Researcher: An exposed tyrosine, on a helix beside the edge of a beta sheet, marks this site on an AgmX/PglI C-terminal domain-containing protein from a Myxococcales bacterium.

The target sequence is: MSWTARSLLPVLGLALTLAPACKKDSESAPPTDEAGDSGDDADDSAGGDDGSDADAEEPLTQAVFEEQVQGYMDDVVDCYSQASAENAELAGQIVVNFTIGADGSVESAVIDEGSSLNDETMNTCLQGKFSGWTFAKPASGESTVLIFPFNLAPA

The starting minibinder, 63 residues long, is: SYEYYIDKDGNQRLRPYDYDGNEIAYAYLTRKGDYYFLYISYIDKDGERQRYLYKIPYDDLNQ

Predicted complex (target, then binder):
Amino acid sequence: MSWTARSLLPVLGLALTLAPACKKDSESAPPTDEAGDSGDDADDSAGGDDGSDADAEEPLTQAVFEEQVQGYMDDVVDCYSQASAENAELAGQIVVNFTIGADGSVESAVIDEGSSLNDETMNTCLQGKFSGWTFAKPASGESTVLIFPFNLAPA
Amino acid sequence: SYEYYIDKDGNQRLRPYDYDGNEIAYAYLTRKGDYYFLYISYIDKDGERQRYLYKIPYDDLNQ
Repeated sequence: MSWTARSLLPVLGLALTLAPACKKDSESAPPTDEAGDSGDDADDSAGGDDGSDADAEEPLTQAVFEEQVQGYMDDVVDCYSQASAENAELAGQIVVNFTIGADGSVESAVIDEGSSLNDETMNTCLQGKFSGWTFAKPASGESTVLIFPFNLAPA
Repeated sequence: SYEYYIDKDGNQRLRPYDYDGNEIAYAYLTRKGDYYFLYISYIDKDGERQRYLYKIPYDDLNQ
């Protein structure tokens, strides 16, 4: 298996061509993203930066759910980093069944039996992270189930 | 349509949206230790959302 790095290089190059040409930040930061420990607190409900006064009325849809999970992606990366240090060949699909309560809290987050990857370190870490997440409120006013399948692929 | 921004961590993000305003592709790249982690989400040719999280050793990005 050739390093998927060659397949990733074309993807990264394509993304860089689209993004850097459109945005010229005069940051002194290097071209490499510095993801370090910026001021984003895990304790906050930081998903709602600037839209807090308007989004209290936005219902939880699949699109909103997707966007909100993407805002929590550092938690998922932390878990993958920890688990892959113990199992370097960690790969496969994880299917998460979220039950989001009427208040937007995570009532449960279950790693579905349909997952092709079932690593204890990864699953335990993820469930700990998921319990602290907050989402928009379901439109029904009741708990709702949303499914999030994703794949882990070592490069 | 596309949405571009810098998040709170300084990561560059690009979110193309379809005609109805649904996000059709998303990419997030961050570094943890000696690895880069790349999350990609996109709608495949069959209309299904695909989501991948890659772990990339630093040396591979430098060739």

How do they meet?

Modeller: Every complex here is a computed model, so the binding outcomes are predictions rather than measurements. The binder's fifth strand pairs with the target's backbone, using Arg51, Leu53 and Lys55 to hydrogen-bond with target Asn151, Ala153 and Ala155. Its third and fourth strands lie across the helical surface that carries that tyrosine, Tyr80, along with Met73, Val77 and the acidic Glu66, Asp74 and Asp78. The starting binder is our reference until a variant improves on it.

Researcher: Up, down, or flat: predicted binding after p.Arg13Gln + p.Leu53Gln + p.Pro57Ile?

Modeller: Far down, with no reliable pose. In the reference, binder Leu53 sits against target Val77, Tyr80 and Leu152, while the other two positions make no lasting contact. A polar amide probably suits that hydrophobic patch poorly, though the three mutations cannot be separated.

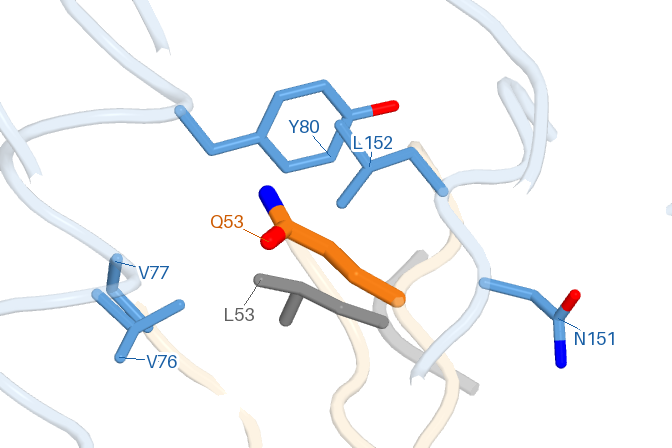
Binder p.Leu53Gln on the reference pose, with the old side chain gray, the new one orange, and target residues including Val77, Tyr80 and Leu152 blue. Here and below, any dashes link polar atoms that lie close in one sampled model; some don't hold up in repeat predictions, and the text doesn't count them.

Researcher: Is binding expected to be tighter or looser after p.Arg15Tyr?

Modeller: Neither, really. The pose shifts, but neither arginine nor tyrosine at this second-strand position keeps hold of the target. The reference stays.

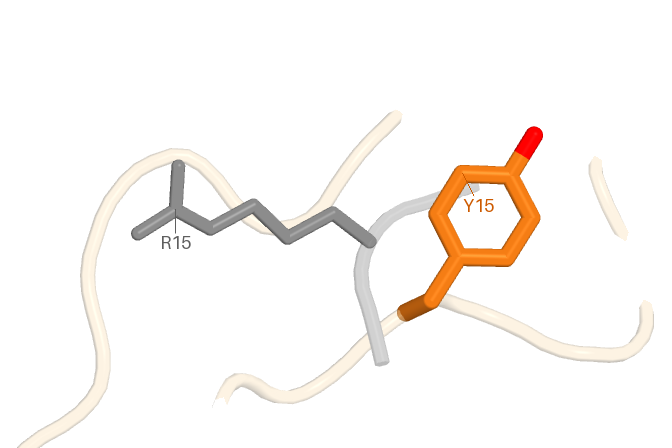
Binder p.Arg15Tyr, with no target residue near enough to draw.

Researcher: Which direction does predicted binding move with p.Ile40Tyr?

Modeller: Nowhere; it stays about flat. The larger ring reaches from the fourth strand to target Val11, where isoleucine had no partner, but binder Ser41 loses its hydrogen bond to target Glu66. Gain and loss may cancel, and the mutation is dropped.

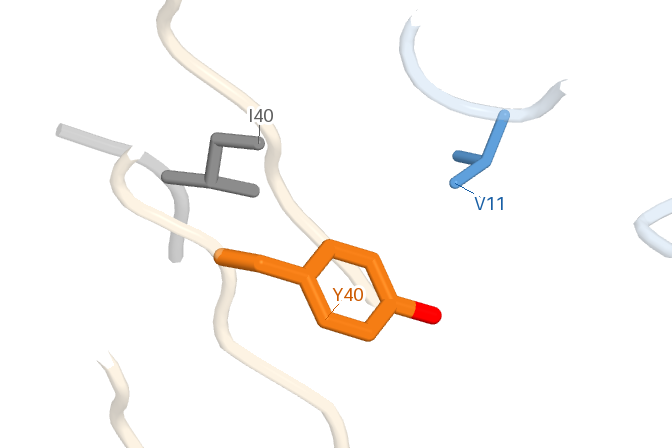
Binder p.Ile40Tyr beside target Val11.

Researcher: What does p.Lys8Leu + p.Arg15Gln + p.Tyr28Phe do to the modelled strength of the complex?

Modeller: Nothing notable, so the reference stands. Without its hydroxyl, binder residue 28 on the third strand gives up a hydrogen bond to target Asp74, yet the ring keeps Met73 and rests against Asp74 and Val77. That packing may compensate. Binder positions 8 and 15 remain off the interface.

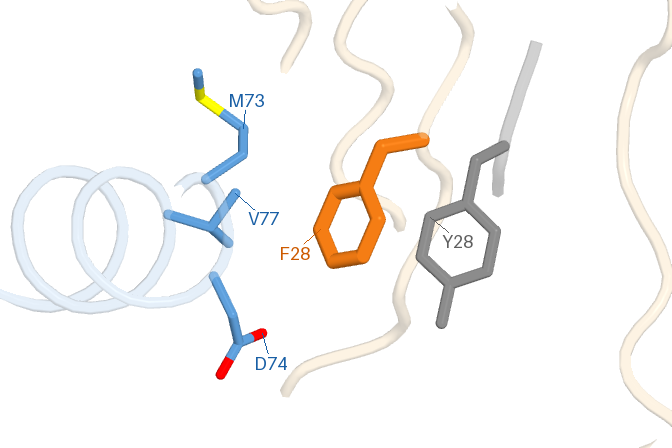
Binder p.Tyr28Phe with target Met73, Asp74 and Val77.

Researcher: Is predicted binding up, down, or flat after p.Lys55Arg?

Modeller: Up, and this becomes the reference. Arginine keeps lysine's contacts with target Tyr80, Ser84 and Ala155, reaches Ala88, and hydrogen-bonds to the backbone of Ser84 and Ala88. Its own backbone also pairs with target Ala153, although binder Ile56 leaves target Ala155. The broad guanidinium group seems well suited to the carbonyls exposed where a helix ends.

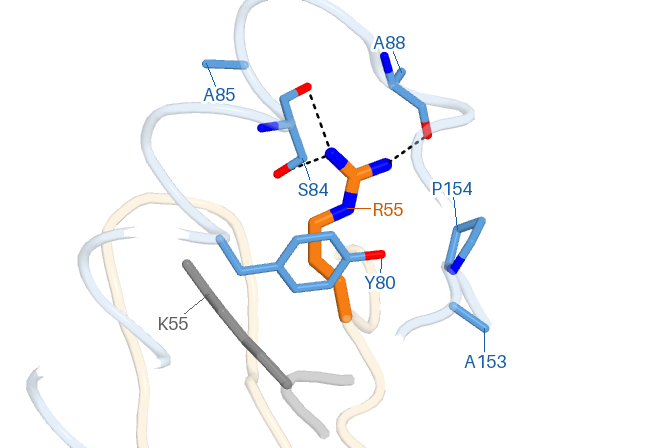
Binder p.Lys55Arg with target Tyr80, Ser84, Ala88 and Ala153.

Researcher: Tighter or looser after p.Leu14Pro + p.Tyr54Lys + p.Leu61Thr?

Modeller: Much looser in the prediction, with no trustworthy placement. Of these binder residues, only Tyr54 engages the target in the reference, at Ala153 and Ala155. Lysine removes that ring from the pairing strand, while proline could disrupt the second strand because it lacks a backbone amide hydrogen. Either might be responsible.

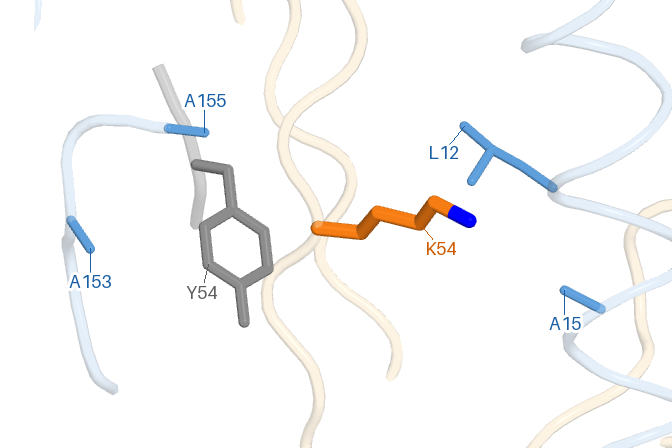
Binder p.Tyr54Lys with target Leu12, Ala15, Ala153 and Ala155.

Researcher: Which way does computed binding move with p.Glu3Ala + p.Arg51Phe?

Modeller: Sharply downward, and the binder sits differently. Its Arg51 forms a salt bridge with target Glu66 and a hydrogen bond to the Pro149 backbone. Phenylalanine loses both, along with the Phe150 contact, though it still touches Phe148 and pairs with Asn151. Binder position 3 has no partner either way, so losing arginine is the likelier cause.

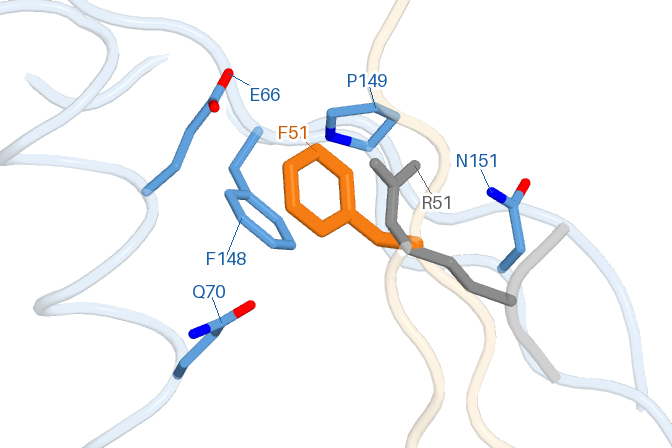
Binder p.Arg51Phe with target Glu66, Phe148, Pro149 and Asn151.

Researcher: What does p.Phe37Leu + p.Tyr52Ile + p.Asp60Lys do to the complex's predicted strength?

Modeller: Weakens it greatly, leaving no dependable pose. In the reference, binder Phe37 covers target Val77, Tyr80 and Ser81, binder Tyr52 lies against target Asn151, and binder Asp60 only grazes target Ala155. Smaller aliphatic side chains may cover less surface than the rings, but no single mutation can be blamed.

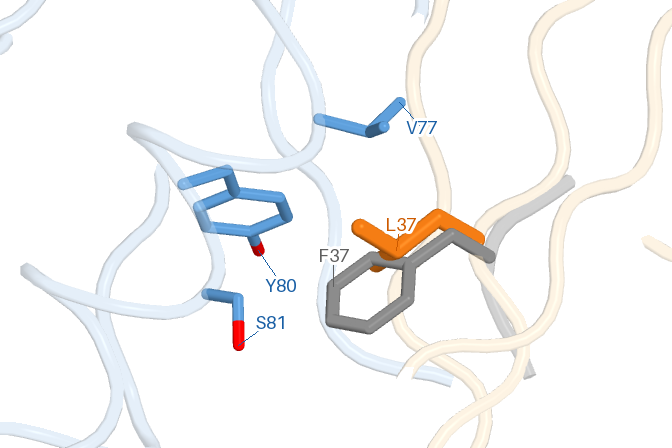
Binder p.Phe37Leu with target Val77, Tyr80 and Ser81.

Researcher: Up, down, or flat: expected binding after p.Arg15Tyr + p.Asp20Tyr + p.Lys32Arg?

Modeller: Up, and all three carry forward. On the binder's third strand, Lys32 forms a salt bridge with target Asp78; arginine bridges Asp74 as well, keeps Val77 and adds Ser81. Neither new tyrosine holds the target, and p.Arg15Tyr alone was neutral. Spanning the neighbouring acids is a plausible explanation, though this variant does not isolate it.

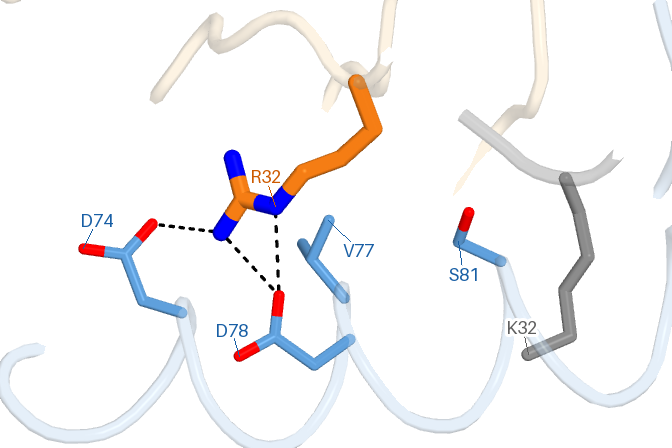
Binder p.Lys32Arg with target Asp74, Val77, Asp78 and Ser81.

Researcher: Tighter or looser predicted binding after p.Gln12Glu + p.Pro16Arg + p.Tyr19Lys?

Modeller: Tighter, giving a new reference. None of these positions had a steady partner before. Now binder Glu12 meets target Leu8 and binder Arg16 brushes target Ser26, while binder Lys19 stays free. As the pose shifts, binder Arg49 gains a salt bridge to target Glu66. Removing proline might also regularize the second strand, so the benefit could be indirect.

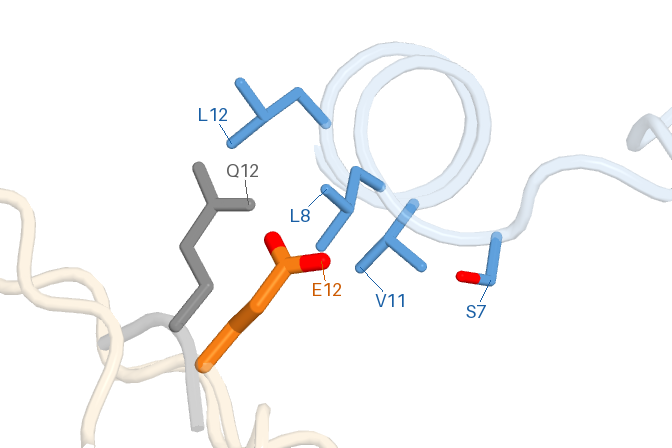
Binder p.Gln12Glu with target Ser7, Leu8, Val11 and Leu12.

Researcher: Which direction does modelled binding take with p.Ile6Val + p.Arg32Phe + p.Arg51Leu?

Modeller: Steeply downward, and no convincing pose emerges. Neutral side chains cannot replace the salt bridges from binder Arg32 to target Asp74 and Asp78, or from binder Arg51 to target Glu66. That probably matters more than trimming binder Ile6, which lies off the interface.

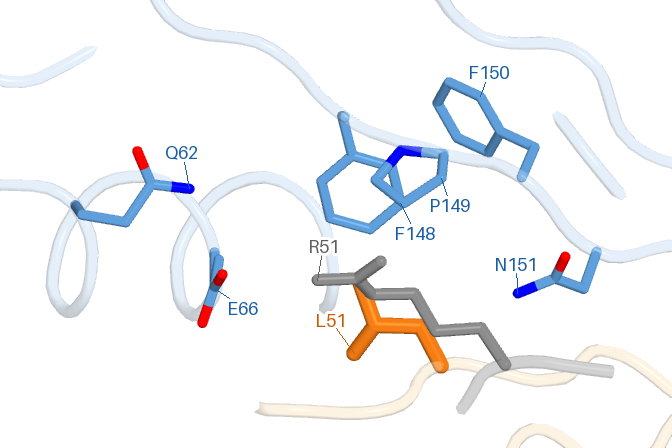
Binder p.Arg51Leu with target Glu66, Phe148, Pro149 and Phe150.

Researcher: What does p.Tyr2Trp + p.Glu12Ser + p.Tyr28Arg do to the strength of the complex?

Modeller: It is predicted to weaken it severely. Binder position 2 loses its faint contacts, and position 12 lets go of target Leu8. Binder Arg28 turns tyrosine's hydrogen bond with target Asp74 into a salt bridge, but binder Arg32 loses its own bridge to that acid and its contact with target Val77. The arginines may compete, so a new salt bridge need not be a net gain.

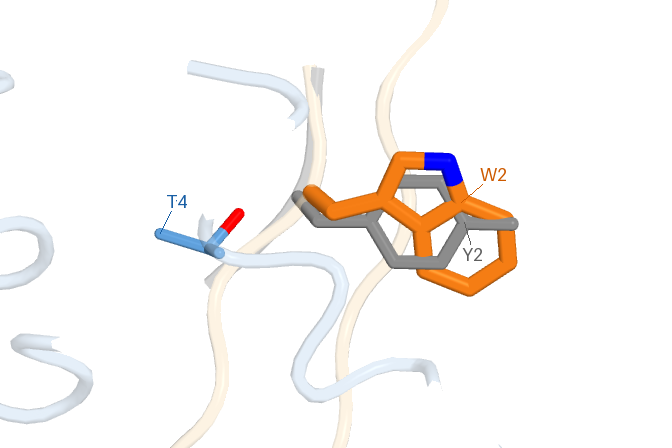
Binder p.Tyr2Trp with target Thr4.

Researcher: Up, down, or flat: computed binding after p.Glu12Ile + p.Arg51Leu + p.Arg55Ser?

Modeller: Far down. Binder Leu51 keeps target Phe148 but loses the Glu66 salt bridge and part of the backbone bonding to Asn151. Binder Ser55 retains its strand pairing and target Tyr80, yet no longer reaches Ser84 or Ala88. Binder Ile12 loses target Leu8. The losses at both ends of the fifth strand probably add up.

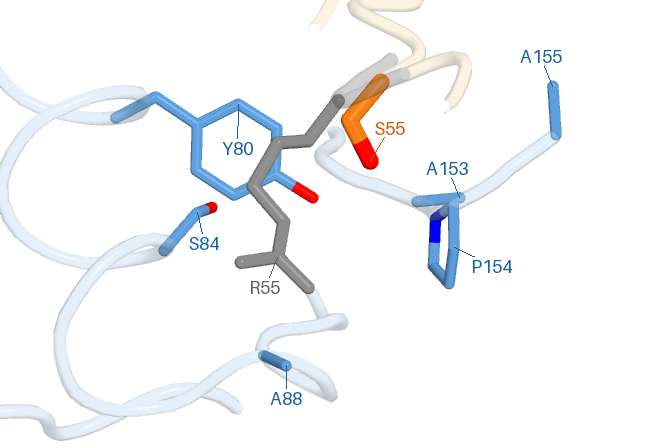
Binder p.Arg55Ser with target Tyr80, Ser84, Ala88 and Ala153.

Researcher: Is predicted binding tighter or looser after p.Tyr5Glu + p.Leu53Val?

Modeller: Tighter, and both join the reference. Binder Val53 keeps target Tyr80, Leu152 and the backbone pairing, but gives up Val77. Binder Tyr28 also leaves target Met73, binder Arg55 leaves target Tyr80, and binder position 5 has no partner before or after. The contacts do not explain the gain. Valine's preference for beta strands may help, as might the new glutamate on the first strand.

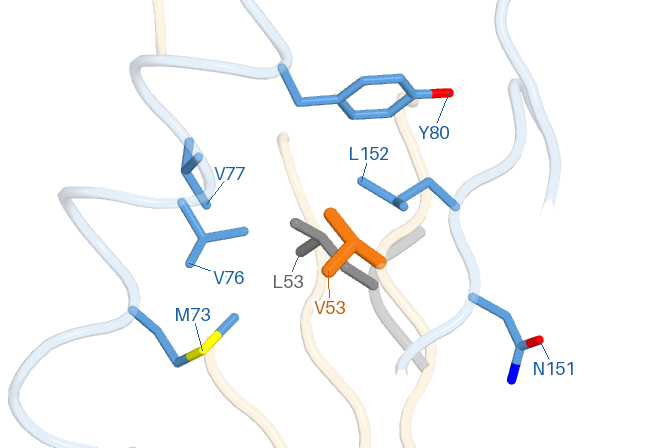
Binder p.Leu53Val with target Val77, Tyr80, Asn151 and Leu152.

Researcher: Which way is binding expected to move with p.Arg16Met + p.Ile24Val?

Modeller: Downward, so neither is kept. Binder residue 16, which by now rests on target Ala19, switches to target Leu16 as methionine. Binder position 24 stays out of contact. Lost charge or altered packing within the binder could contribute, but the cause is unclear.

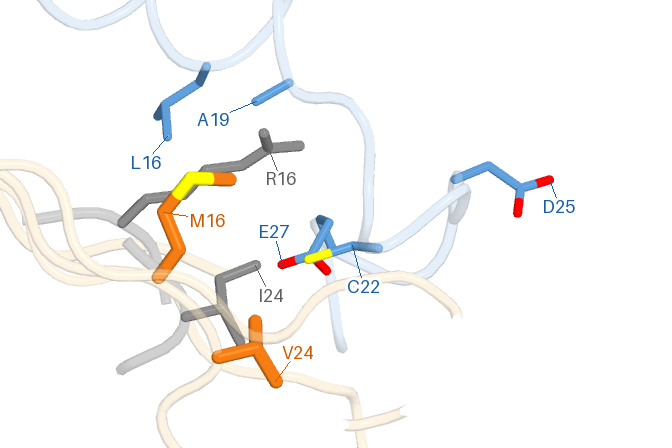
Binder p.Arg16Met + p.Ile24Val with target Leu16, Ala19, Cys22, Asp25 and Glu27.

Researcher: What does p.Val53Trp do to the predicted strength of the complex?

Modeller: Weakens it. Tryptophan keeps valine's contacts and adds target Met73, Val76, Val77 and Phe150. However, the pose shifts: binder Arg55 regains target Tyr80 but loses packing against Ala88, while binder Tyr28 and Tyr54 lose packing against target Asp74 and Ala155, respectively. The bulky ring seems to gain its contacts at its neighbours' expense.

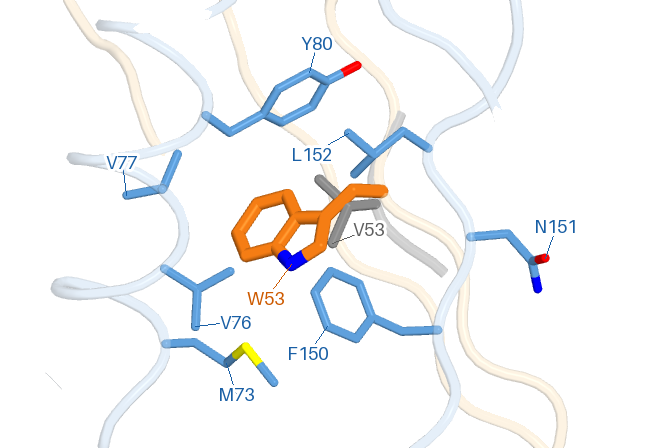
Binder p.Val53Trp with target Met73, Val76, Val77, Tyr80, Phe150 and Leu152.

Researcher: Which design is best overall?

Modeller: The one carrying p.Tyr5Glu + p.Gln12Glu + p.Arg15Tyr + p.Pro16Arg + p.Tyr19Lys + p.Asp20Tyr + p.Lys32Arg + p.Leu53Val + p.Lys55Arg. Its predicted binding is far better than the starting binder's, and its interface is modelled with confidence.

Its sequence is: SYEYEIDKDGNERLYRYDKYGNEIAYAYLTRRGDYYFLYISYIDKDGERQRYVYRIPYDDLNQ

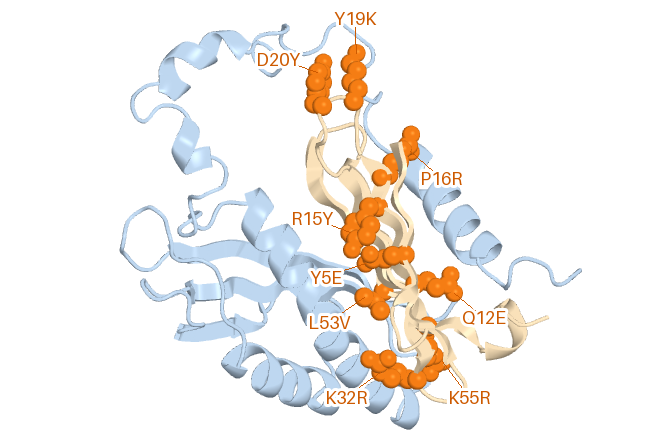
The final complex, with the target pale blue, the binder pale orange, and side chains that differ from the start as orange spheres.

Researcher: What does this target want from a binder?

Modeller: The predictions favor a strand paired with target Asn151, Ala153 and Ala155, with arginine at each end of that pairing. Binder Arg51 meets target Glu66, supported by binder Arg49, while binder Arg55 hydrogen-bonds around target Ser84 and Ala88, the only gain traced to a single mutation. Between them, binder position 53 suits a modest hydrophobic side chain, valine or leucine, against target Tyr80 and Leu152.

Across the helix, the favored design places binder Phe37 over target Val77 and Tyr80, and binder Arg32 between target Asp74 and Asp78. Binder position 28 appears to accept tyrosine or phenylalanine.

The predictions argue against tryptophan at binder position 53. With less certainty, because the mutations came in groups, they also discourage glutamine there, uncharged replacements for the binder's Arg32, Arg51 and Arg55, arginine at its position 28, a new proline in a strand, and removing the rings at its positions 37, 52 and 54.